# A nanobody against a coiled-coil-helix-coiled-coil-helix protein

A leucine at the end of a helix is the most distinctive residue of this binding site, offering a partner both a hydrophobic side chain and an accessible backbone. It belongs to coiled-coil-helix-coiled-coil-helix domain-containing protein 7 from Denticeps clupeoides, and the binder is a 117-residue nanobody. All structures here are models, and every gain, loss or tie in binding is calculated rather than measured.

Target sequence: MMSAGATKVRNQDANPCIDESDASQKCLDRNSYDKAMCSAFFQRYKACRKYWHGVMIQRRRDGVTPDMPTAAEREQILTALGGKPY

Starting nanobody: QVQLQESGGGLVQAGGSLRLSCAASGSTFSTYAMGWYRQAPGKQRELVAVIYKEYINYADSVKGRFTISRDNAKNTVYLQMDSLRPEDTAVYYCNALKIPTLSGNYWGQGTQVTVSS

Predicted structure:
Amino acid sequence: MMSAGATKVRNQDANPCIDESDASQKCLDRNSYDKAMCSAFFQRYKACRKYWHGVMIQRRRDGVTPDMPTAAEREQILTALGGKPY
Amino acid sequence: QVQLQESGGGLVQAGGSLRLSCAASGSTFSTYAMGWYRQAPGKQRELVAVIYKEYINYADSVKGRFTISRDNAKNTVYLQMDSLRPEDTAVYYCNALKIPTLSGNYWGQGTQVTVSS
């Protein structure tokens, strides 16, 4: 099977914020798409994206591969911080 | 290549205060998580507090009593310990971990904090 140019939609190693995205969508589904009710979930998702983007940029500068930390590497980082910084 | 020097430990009575310092040399710390860990006899080393850029986190057992801070100009991290209890008695270690690479894991030699009843 050939997958020319295709991108895996839910690759956990390449997408650090799948859980936060899913949580915000579930909030919308449960609350008839009332964005005001789901503001905290949107902010958490946004903070998640900002945090891991910053880490990725620094790894790129340092020549670390992959530049986006894998799911296992991200777990180690979060453990060292004692939790999510978002 | 990072060297960490801790100071400020000692003997203090319950309810008292101490301020630990950890002076770092040899590297830029903008990418390091700086942490304080402690280890009491017979127990595993545990995270007490960590600071990474704007992020600060504390172990539940010390929230409201301990404050971590950093002086970037001096490359120094502090742990202000107030309302000390006998169960805070431990060797306290400073740690520096380079977050992007999960490398450069450096430890100080530790400083003893003893809280008497």

Residues are numbered sequentially along each chain, not by an antibody scheme. The leucine is the target's Leu81, followed by a loop running from Gly82 to Pro85. In the starting model, the nanobody's CDR2 residues Val50, Tyr52 and Tyr55 gather around it, while Asn57 hydrogen-bonds to the backbone there. CDR3 residues 98 to 102 reach the target's Gln58, Arg59, Asp62 and Val64, as well as the helix bearing Gln76 and Ile77.

Every mutation is in the nanobody. Each variant is made from the parent, the best design so far, and replaces it only by improving on it.

## CDR2 and the target's Leu81 region

Asn57→Asp with Leu97→Lys gives a poorer predicted binder. In the parent, Asn57 bonds to the backbone of the target's Leu81 and Gly82, and Leu97 grazes the target's Ala80. The variant cannot be placed reliably, so its contacts are unknown. Aspartate lacks the amide's hydrogen-bond donor and may suit backbone carbonyls badly, but the new lysine could also be responsible.

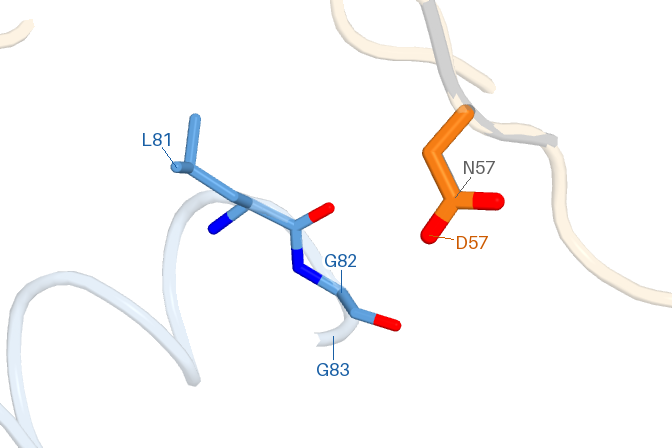
Asn57→Asp laid onto the parent's pose near the target's Leu81, Gly82 and Gly83, with the old side chain gray, the new one orange and target residues blue. Throughout, dashed lines are the polar contacts of just the one model drawn; the discussion ignores those that don't recur across predictions.

Tyr52→Gln with Tyr55→Phe makes a better predicted binder. Tyr52 lies against the target's Tyr51 and Leu81, whereas Gln52 concentrates on Tyr51 and adds a hydrogen bond to it. Without a hydroxyl, Phe55 gives up the bond to the target's Leu81 backbone and rests against Lys50, Tyr51 and Pro85. The nanobody's Glu54 also gains a salt bridge to the target's Lys50. The new polar pairings may outweigh the lost one, though neither mutation can be credited alone. Both pass into the new parent.

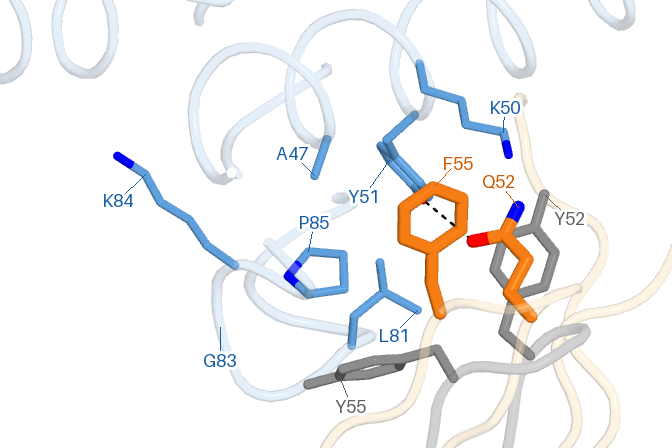
Tyr52→Gln and Tyr55→Phe beside the target's Lys50, Tyr51, Leu81 and Pro85.

Gln52→Leu with Pro100→Gln yields a far poorer predicted binder. Leu52 cannot hydrogen-bond to the target's Tyr51 and turns to Leu81, while the Glu54 salt bridge disappears. Pro100 sits against the target's Gln58 and Arg59; Gln100 touches Val55 and Gln58 and bonds to Arg59 through its backbone. The lost polar contacts may be costly, as may the loss of a proline that restrains CDR3.

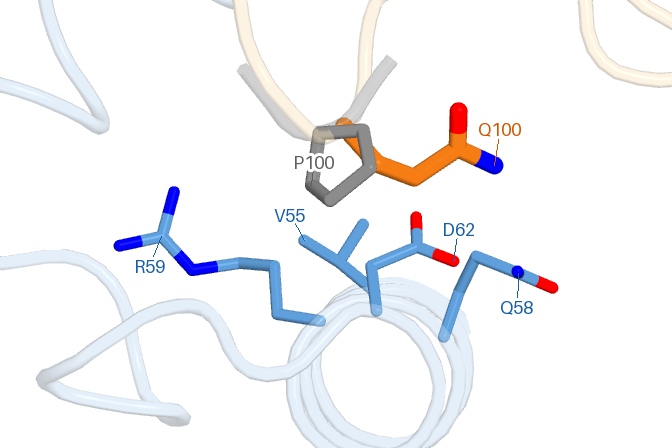
Pro100→Gln near the target's Val55, Gln58, Arg59 and Asp62.

With Phe55→Tyr and Leu97→Ile, the variant is a poorer predicted binder. The restored hydroxyl bonds to the target's Leu81 backbone, and the ring trades Lys50 and Tyr51 for Leu81 while keeping Pro85. Ile97 loses leucine's faint touch on the target's Ala80, and Pro100 no longer rests on Arg59. An added hydrogen bond does not guarantee a gain, and these contacts do not single out a cause.

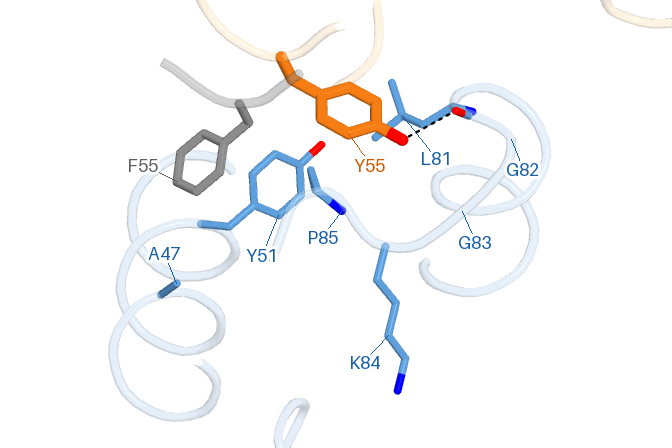
Phe55→Tyr among the target's Tyr51, Leu81, Lys84 and Pro85.

Pairing Phe55→Tyr with Asn57→Ala also produces a poorer predicted binder. Tyr55 again bonds to the target's Leu81 backbone. In this parent, however, Asn57 bonds to the backbone of the target's Leu81, Gly83 and Lys84, and alanine can only brush Leu81. The nanobody shifts, losing the Gln52 contact with the target's Tyr51 and the Glu54 salt bridge. This suggests that the asparagine helps hold CDR2 in register.

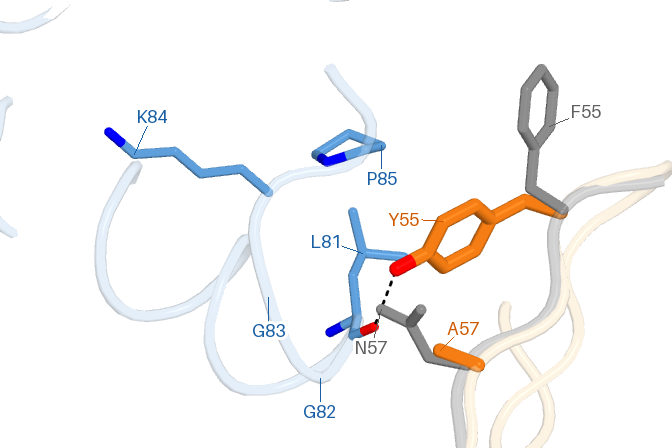
Phe55→Tyr and Asn57→Ala by the target's Leu81 to Pro85, with the parent laid onto the new pose.

## CDR3 and the target's Gln58 and Asp62

Lys98→Tyr, on its own, creates a better predicted binder. The lysine forms a salt bridge with the target's Asp62 in the starting model but scarcely reaches it in the parent. Tyrosine lies against both Gln58 and Asp62 of the target and hydrogen-bonds to each. A rigid ring with a polar tip seems to fit this helix surface better than a flexible charged chain. Tyr98 joins the parent.

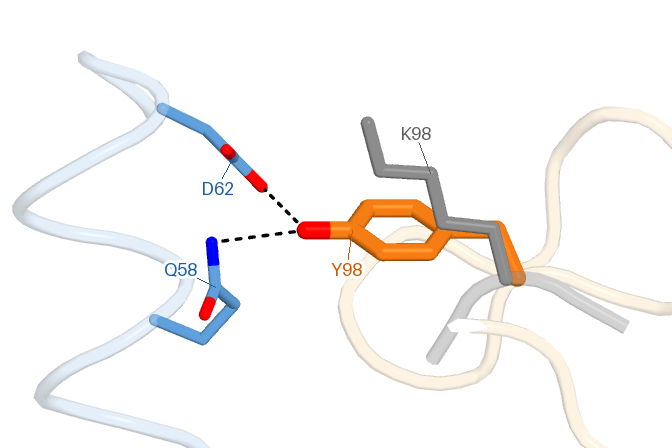
Lys98→Tyr facing the target's Gln58 and Asp62.

The variant carrying Asn57→Tyr and Pro100→Gln is a much poorer predicted binder. Tyr57 merely rests on the target's Gly82, where asparagine bonds to the backbone of Leu81 and Gly82. Gln100 keeps proline's contact with the target's Gln58 and its backbone bond to Arg59, and it also reaches Val55. That wider contact does not rescue the pair, perhaps because CDR2 loses its anchoring or CDR3 its stiffness.

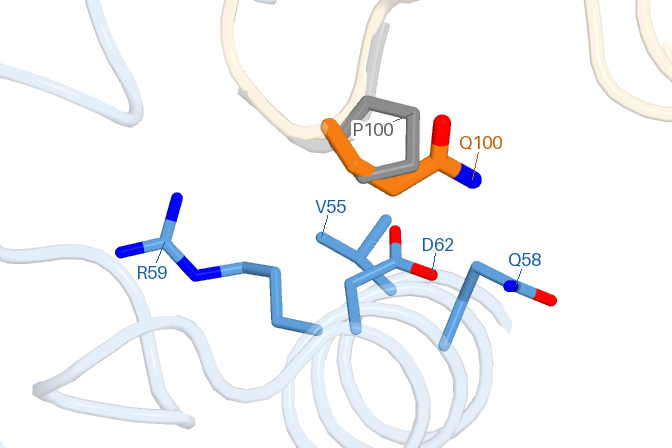
Pro100→Gln alongside the target's Val55, Gln58 and Arg59.

## Side chains around the target's Tyr51, Leu81 and Pro85

Gln52→Trp leaves predicted binding about the same. The hydrogen bond to the target's Tyr51 goes, but the indole spreads over Tyr51, Gly54 and Val55. Elsewhere, Asn57 gains contact with the target's Pro85 and Ile99 loses Ile77. Broad packing apparently compensates for the polar bond, and the parent keeps Gln52.

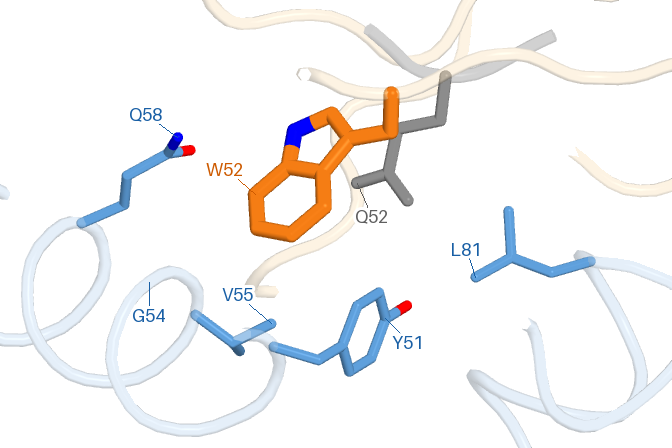
Gln52→Trp near the target's Tyr51, Gly54, Val55 and Leu81.

Val50→Trp together with Phe55→Val results in a poorer predicted binder. Trp50 keeps valine's contact with the target's Leu81 and adds a bond to its backbone, while Asn57 loses its own bond there. Phe55 in this parent covers the target's Leu81, Lys84 and Pro85, but Val55 reaches only Pro85. The tryptophan may crowd the asparagine, or the valine may leave too much of the loop uncovered.

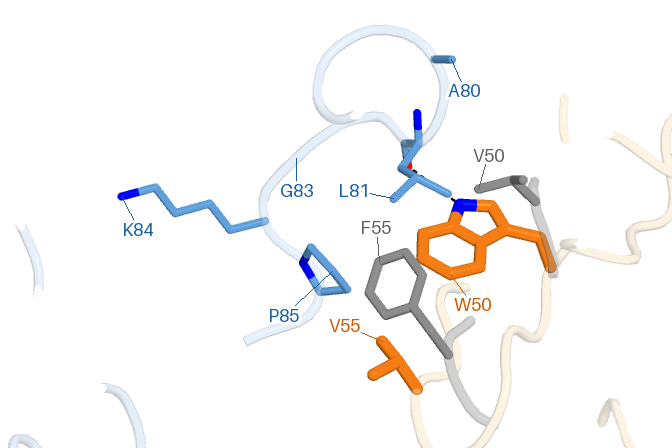
Val50→Trp and Phe55→Val around the target's Ala80, Leu81, Lys84 and Pro85.

Phe55→Ile with Leu102→Met is an essentially equivalent predicted binder and is not retained. Ile55 keeps the target's Pro85 and touches Tyr51 instead of Leu81 and Lys84. Met102 preserves leucine's contacts with the target's Gln76 and Ile77 and extends to Ala80. Both positions seem to tolerate another sizeable hydrophobic residue, although opposing effects could be cancelling.

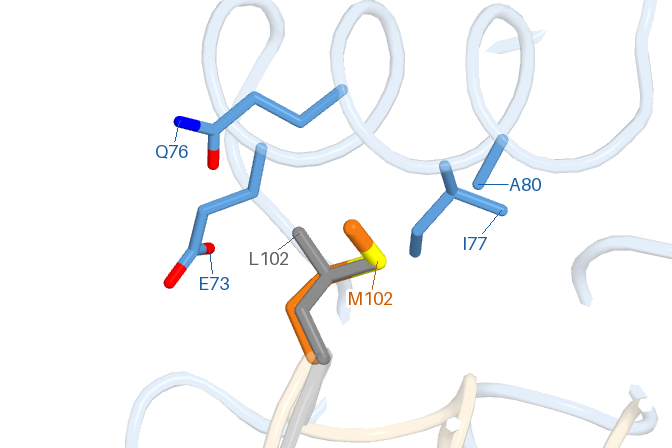
Leu102→Met along the target's Glu73, Gln76, Ile77 and Ala80.

Ile56→Thr makes no appreciable difference to predicted binding. Neither side chain has a lasting contact with the target, which plausibly explains the indifference. The parent stays as it is.

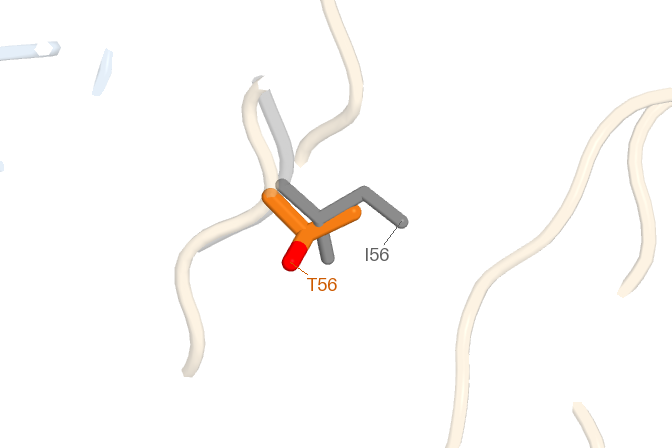
Ile56→Thr, with no target residue close enough to be drawn.

Phe55→Tyr alone gives a comparable predicted binder and is not adopted. The ring still covers the target's Leu81, Lys84 and Pro85, and the hydroxyl adds a bond to the Leu81 backbone. That bond may only repay the cost of taking the hydroxyl out of water. The tie also casts suspicion on Leu97→Ile and Asn57→Ala in the earlier pairings, though those had a different parent.

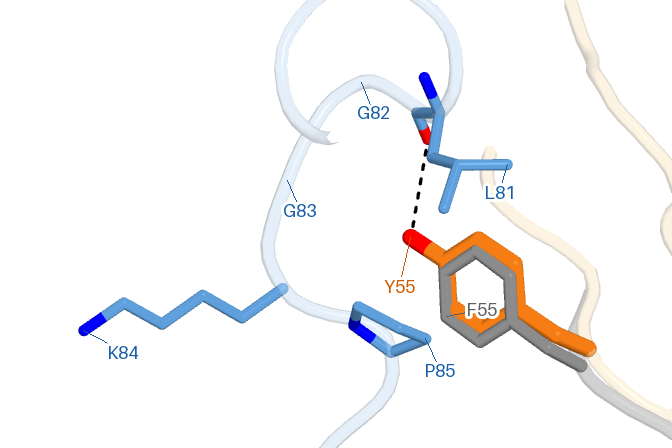
Phe55→Tyr against the target's Leu81, Gly83, Lys84 and Pro85.

## Both CDR2 and CDR3 surfaces

Combining Gln52→Tyr, Phe55→Tyr and Tyr98→Arg produces a far poorer predicted binder. Tyr52 touches the target's Tyr51 and Leu81 without glutamine's hydrogen bond, and Tyr55 retains only Pro85. Arg98 forms a salt bridge with the target's Asp62 but abandons Gln58. Since Phe55→Tyr is neutral alone, the loss probably comes from positions 52 and 98 or from the combination.

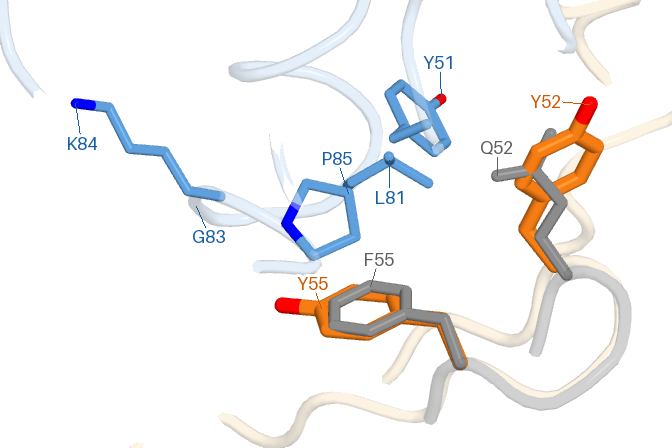
Gln52→Tyr and Phe55→Tyr near the target's Tyr51, Leu81 and Pro85.

Tyr98→Thr by itself makes a poorer predicted binder. Threonine has a hydroxyl but appears too short to deliver it, and the contacts with the target's Gln58 and Asp62 vanish. New contacts from the nanobody's Tyr37 and Leu47 to the target's Ala80 and Gly82 do not make up the difference. Reach, and not polarity alone, seems to matter at position 98.

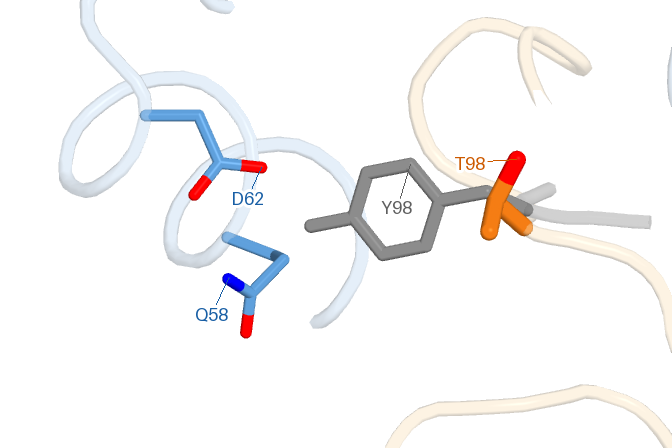
Tyr98→Thr opposite the target's Gln58 and Asp62.

A variant with Gln52→Val, Asn57→Phe and Tyr98→Lys is a far poorer predicted binder. No dependable pose emerges. The mutations remove the side chains that bond to the target's Tyr51, its Leu81 and Gly82 backbone, and its Gln58 and Asp62. Losing them together may leave too little to orient the nanobody.

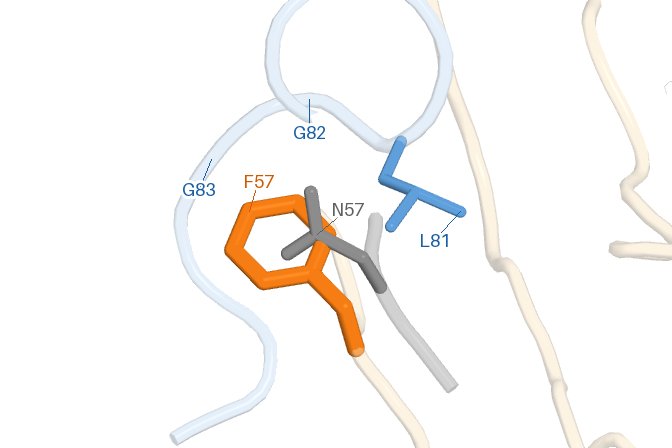
Asn57→Phe near the target's Leu81, Gly82 and Gly83.

Phe55→Leu, Pro100→Asp and Leu102→Gln together give a much poorer predicted binder, again with an uncertain placement. The parent uses these positions to cover the target's Pro85 loop, Gln58 and Arg59, and Gln76 and Ile77, respectively. Aspartate would bring negative charge near the target's Asp62, and glutamine would put a polar group against Ile77. Either could hurt, but the individual effects cannot be separated.

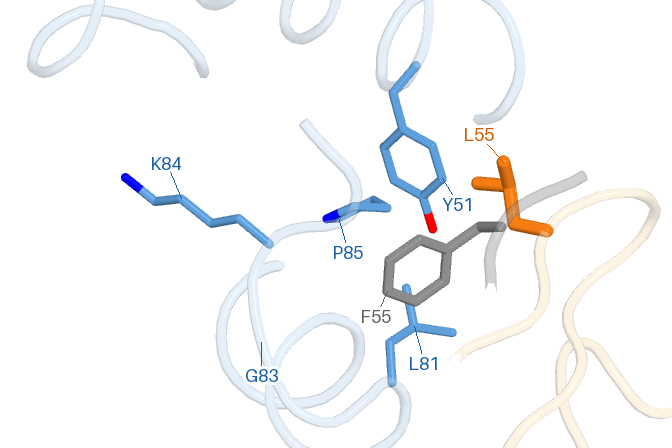
Phe55→Leu by the target's Tyr51, Leu81, Lys84 and Pro85.

## The nanobody's loops around the target's Ala80 and Leu81

Ala33→Arg, Lys53→Gly and Ile56→Thr yield a better predicted binder. Ala33, in CDR1, makes no persistent contact, whereas arginine lies along the target's Leu81 and bonds to the Ala80 backbone. Its positive charge should suit the carbonyls exposed at the end of a helix. The nanobody's Thr31 also gains contact with the target's Gln58. Positions 53 and 56 stay clear of the target before and after. Because Ile56→Thr is neutral alone, Arg33 is a plausible source of the gain, but Gly53 could help by altering the shape of CDR2. All three mutations enter the parent.

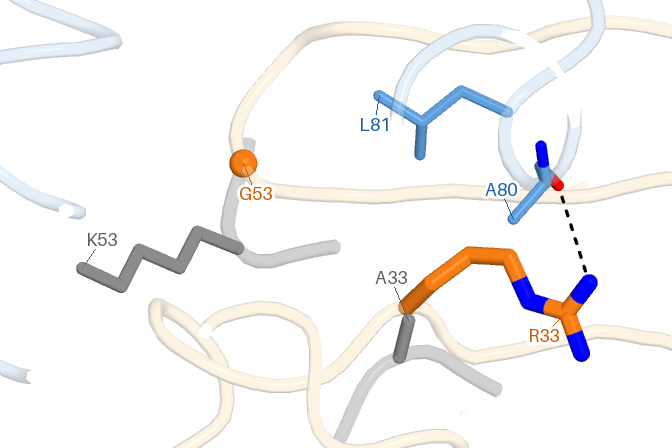
Ala33→Arg and Lys53→Gly with the target's Ala80 and Leu81.

Gln52→Val, Asn57→Tyr and Leu102→Asn make a far poorer predicted binder, for which no trustworthy pose is found. In the parent, Gln52 bonds to the target's Tyr51, Asn57 to the Leu81 and Gly82 backbone, and Leu102 lies against Gln76 and Ile77. The variant probably weakens both the polar anchoring of CDR2 and the hydrophobic contact of CDR3.

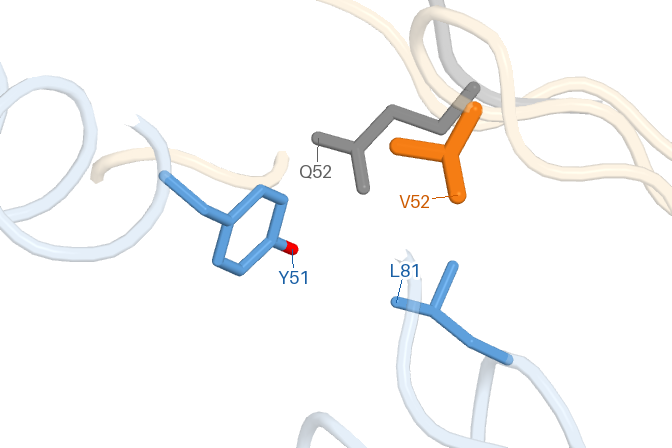
Gln52→Val laid onto the parent's pose beside the target's Tyr51 and Leu81.

## What the target asks of a binder

The best design overall carries Ala33→Arg, Tyr52→Gln, Lys53→Gly, Tyr55→Phe, Ile56→Thr and Lys98→Tyr. It is a far better predicted binder than the starting nanobody, and its interface is modelled with confidence.

Final nanobody: QVQLQESGGGLVQAGGSLRLSCAASGSTFSTYRMGWYRQAPGKQRELVAVIQGEFTNYADSVKGRFTISRDNAKNTVYLQMDSLRPEDTAVYYCNALYIPTLSGNYWGQGTQVTVSS

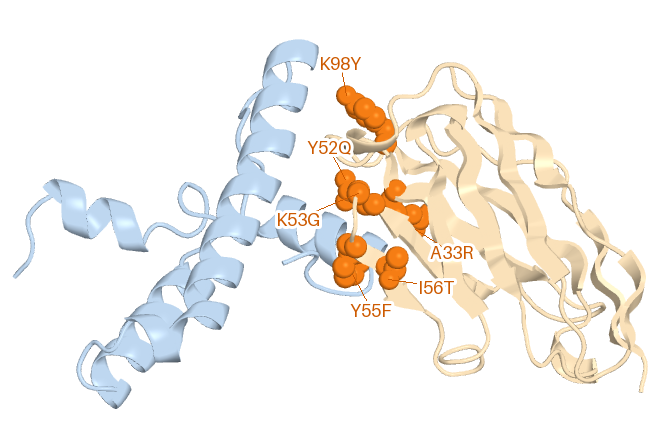
The whole final complex, with the target pale blue, the nanobody pale orange and the side chains that differ from the start shown as orange spheres.

The predictions favor surrounding the target's Leu81 while hydrogen-bonding to the backbone around it. Val50 and Phe55 supply hydrophobic cover, with tyrosine equally acceptable at 55. Asn57 provides a compact amide for the backbone, and Arg33 a long donor that reaches the target's Ala80. Position 52 does well with glutamine bonding to the target's Tyr51, or with tryptophan lying across it.

In CDR3, the clearest preference is for tyrosine at 98, long enough to engage the target's Gln58 and Asp62 together. The favored designs also keep Pro100 by the target's Gln58 and Arg59, Thr101 by Val64, and hydrophobic residues at 99 and 102 against Ile77.

The predictions disfavor threonine at 98, and a positive charge there shows no advantage. Every variant that replaces Asn57 or Pro100, or makes position 102 polar, is a poorer predicted binder. Each of those carries other mutations too, so these changes are risks to avoid rather than individually established faults.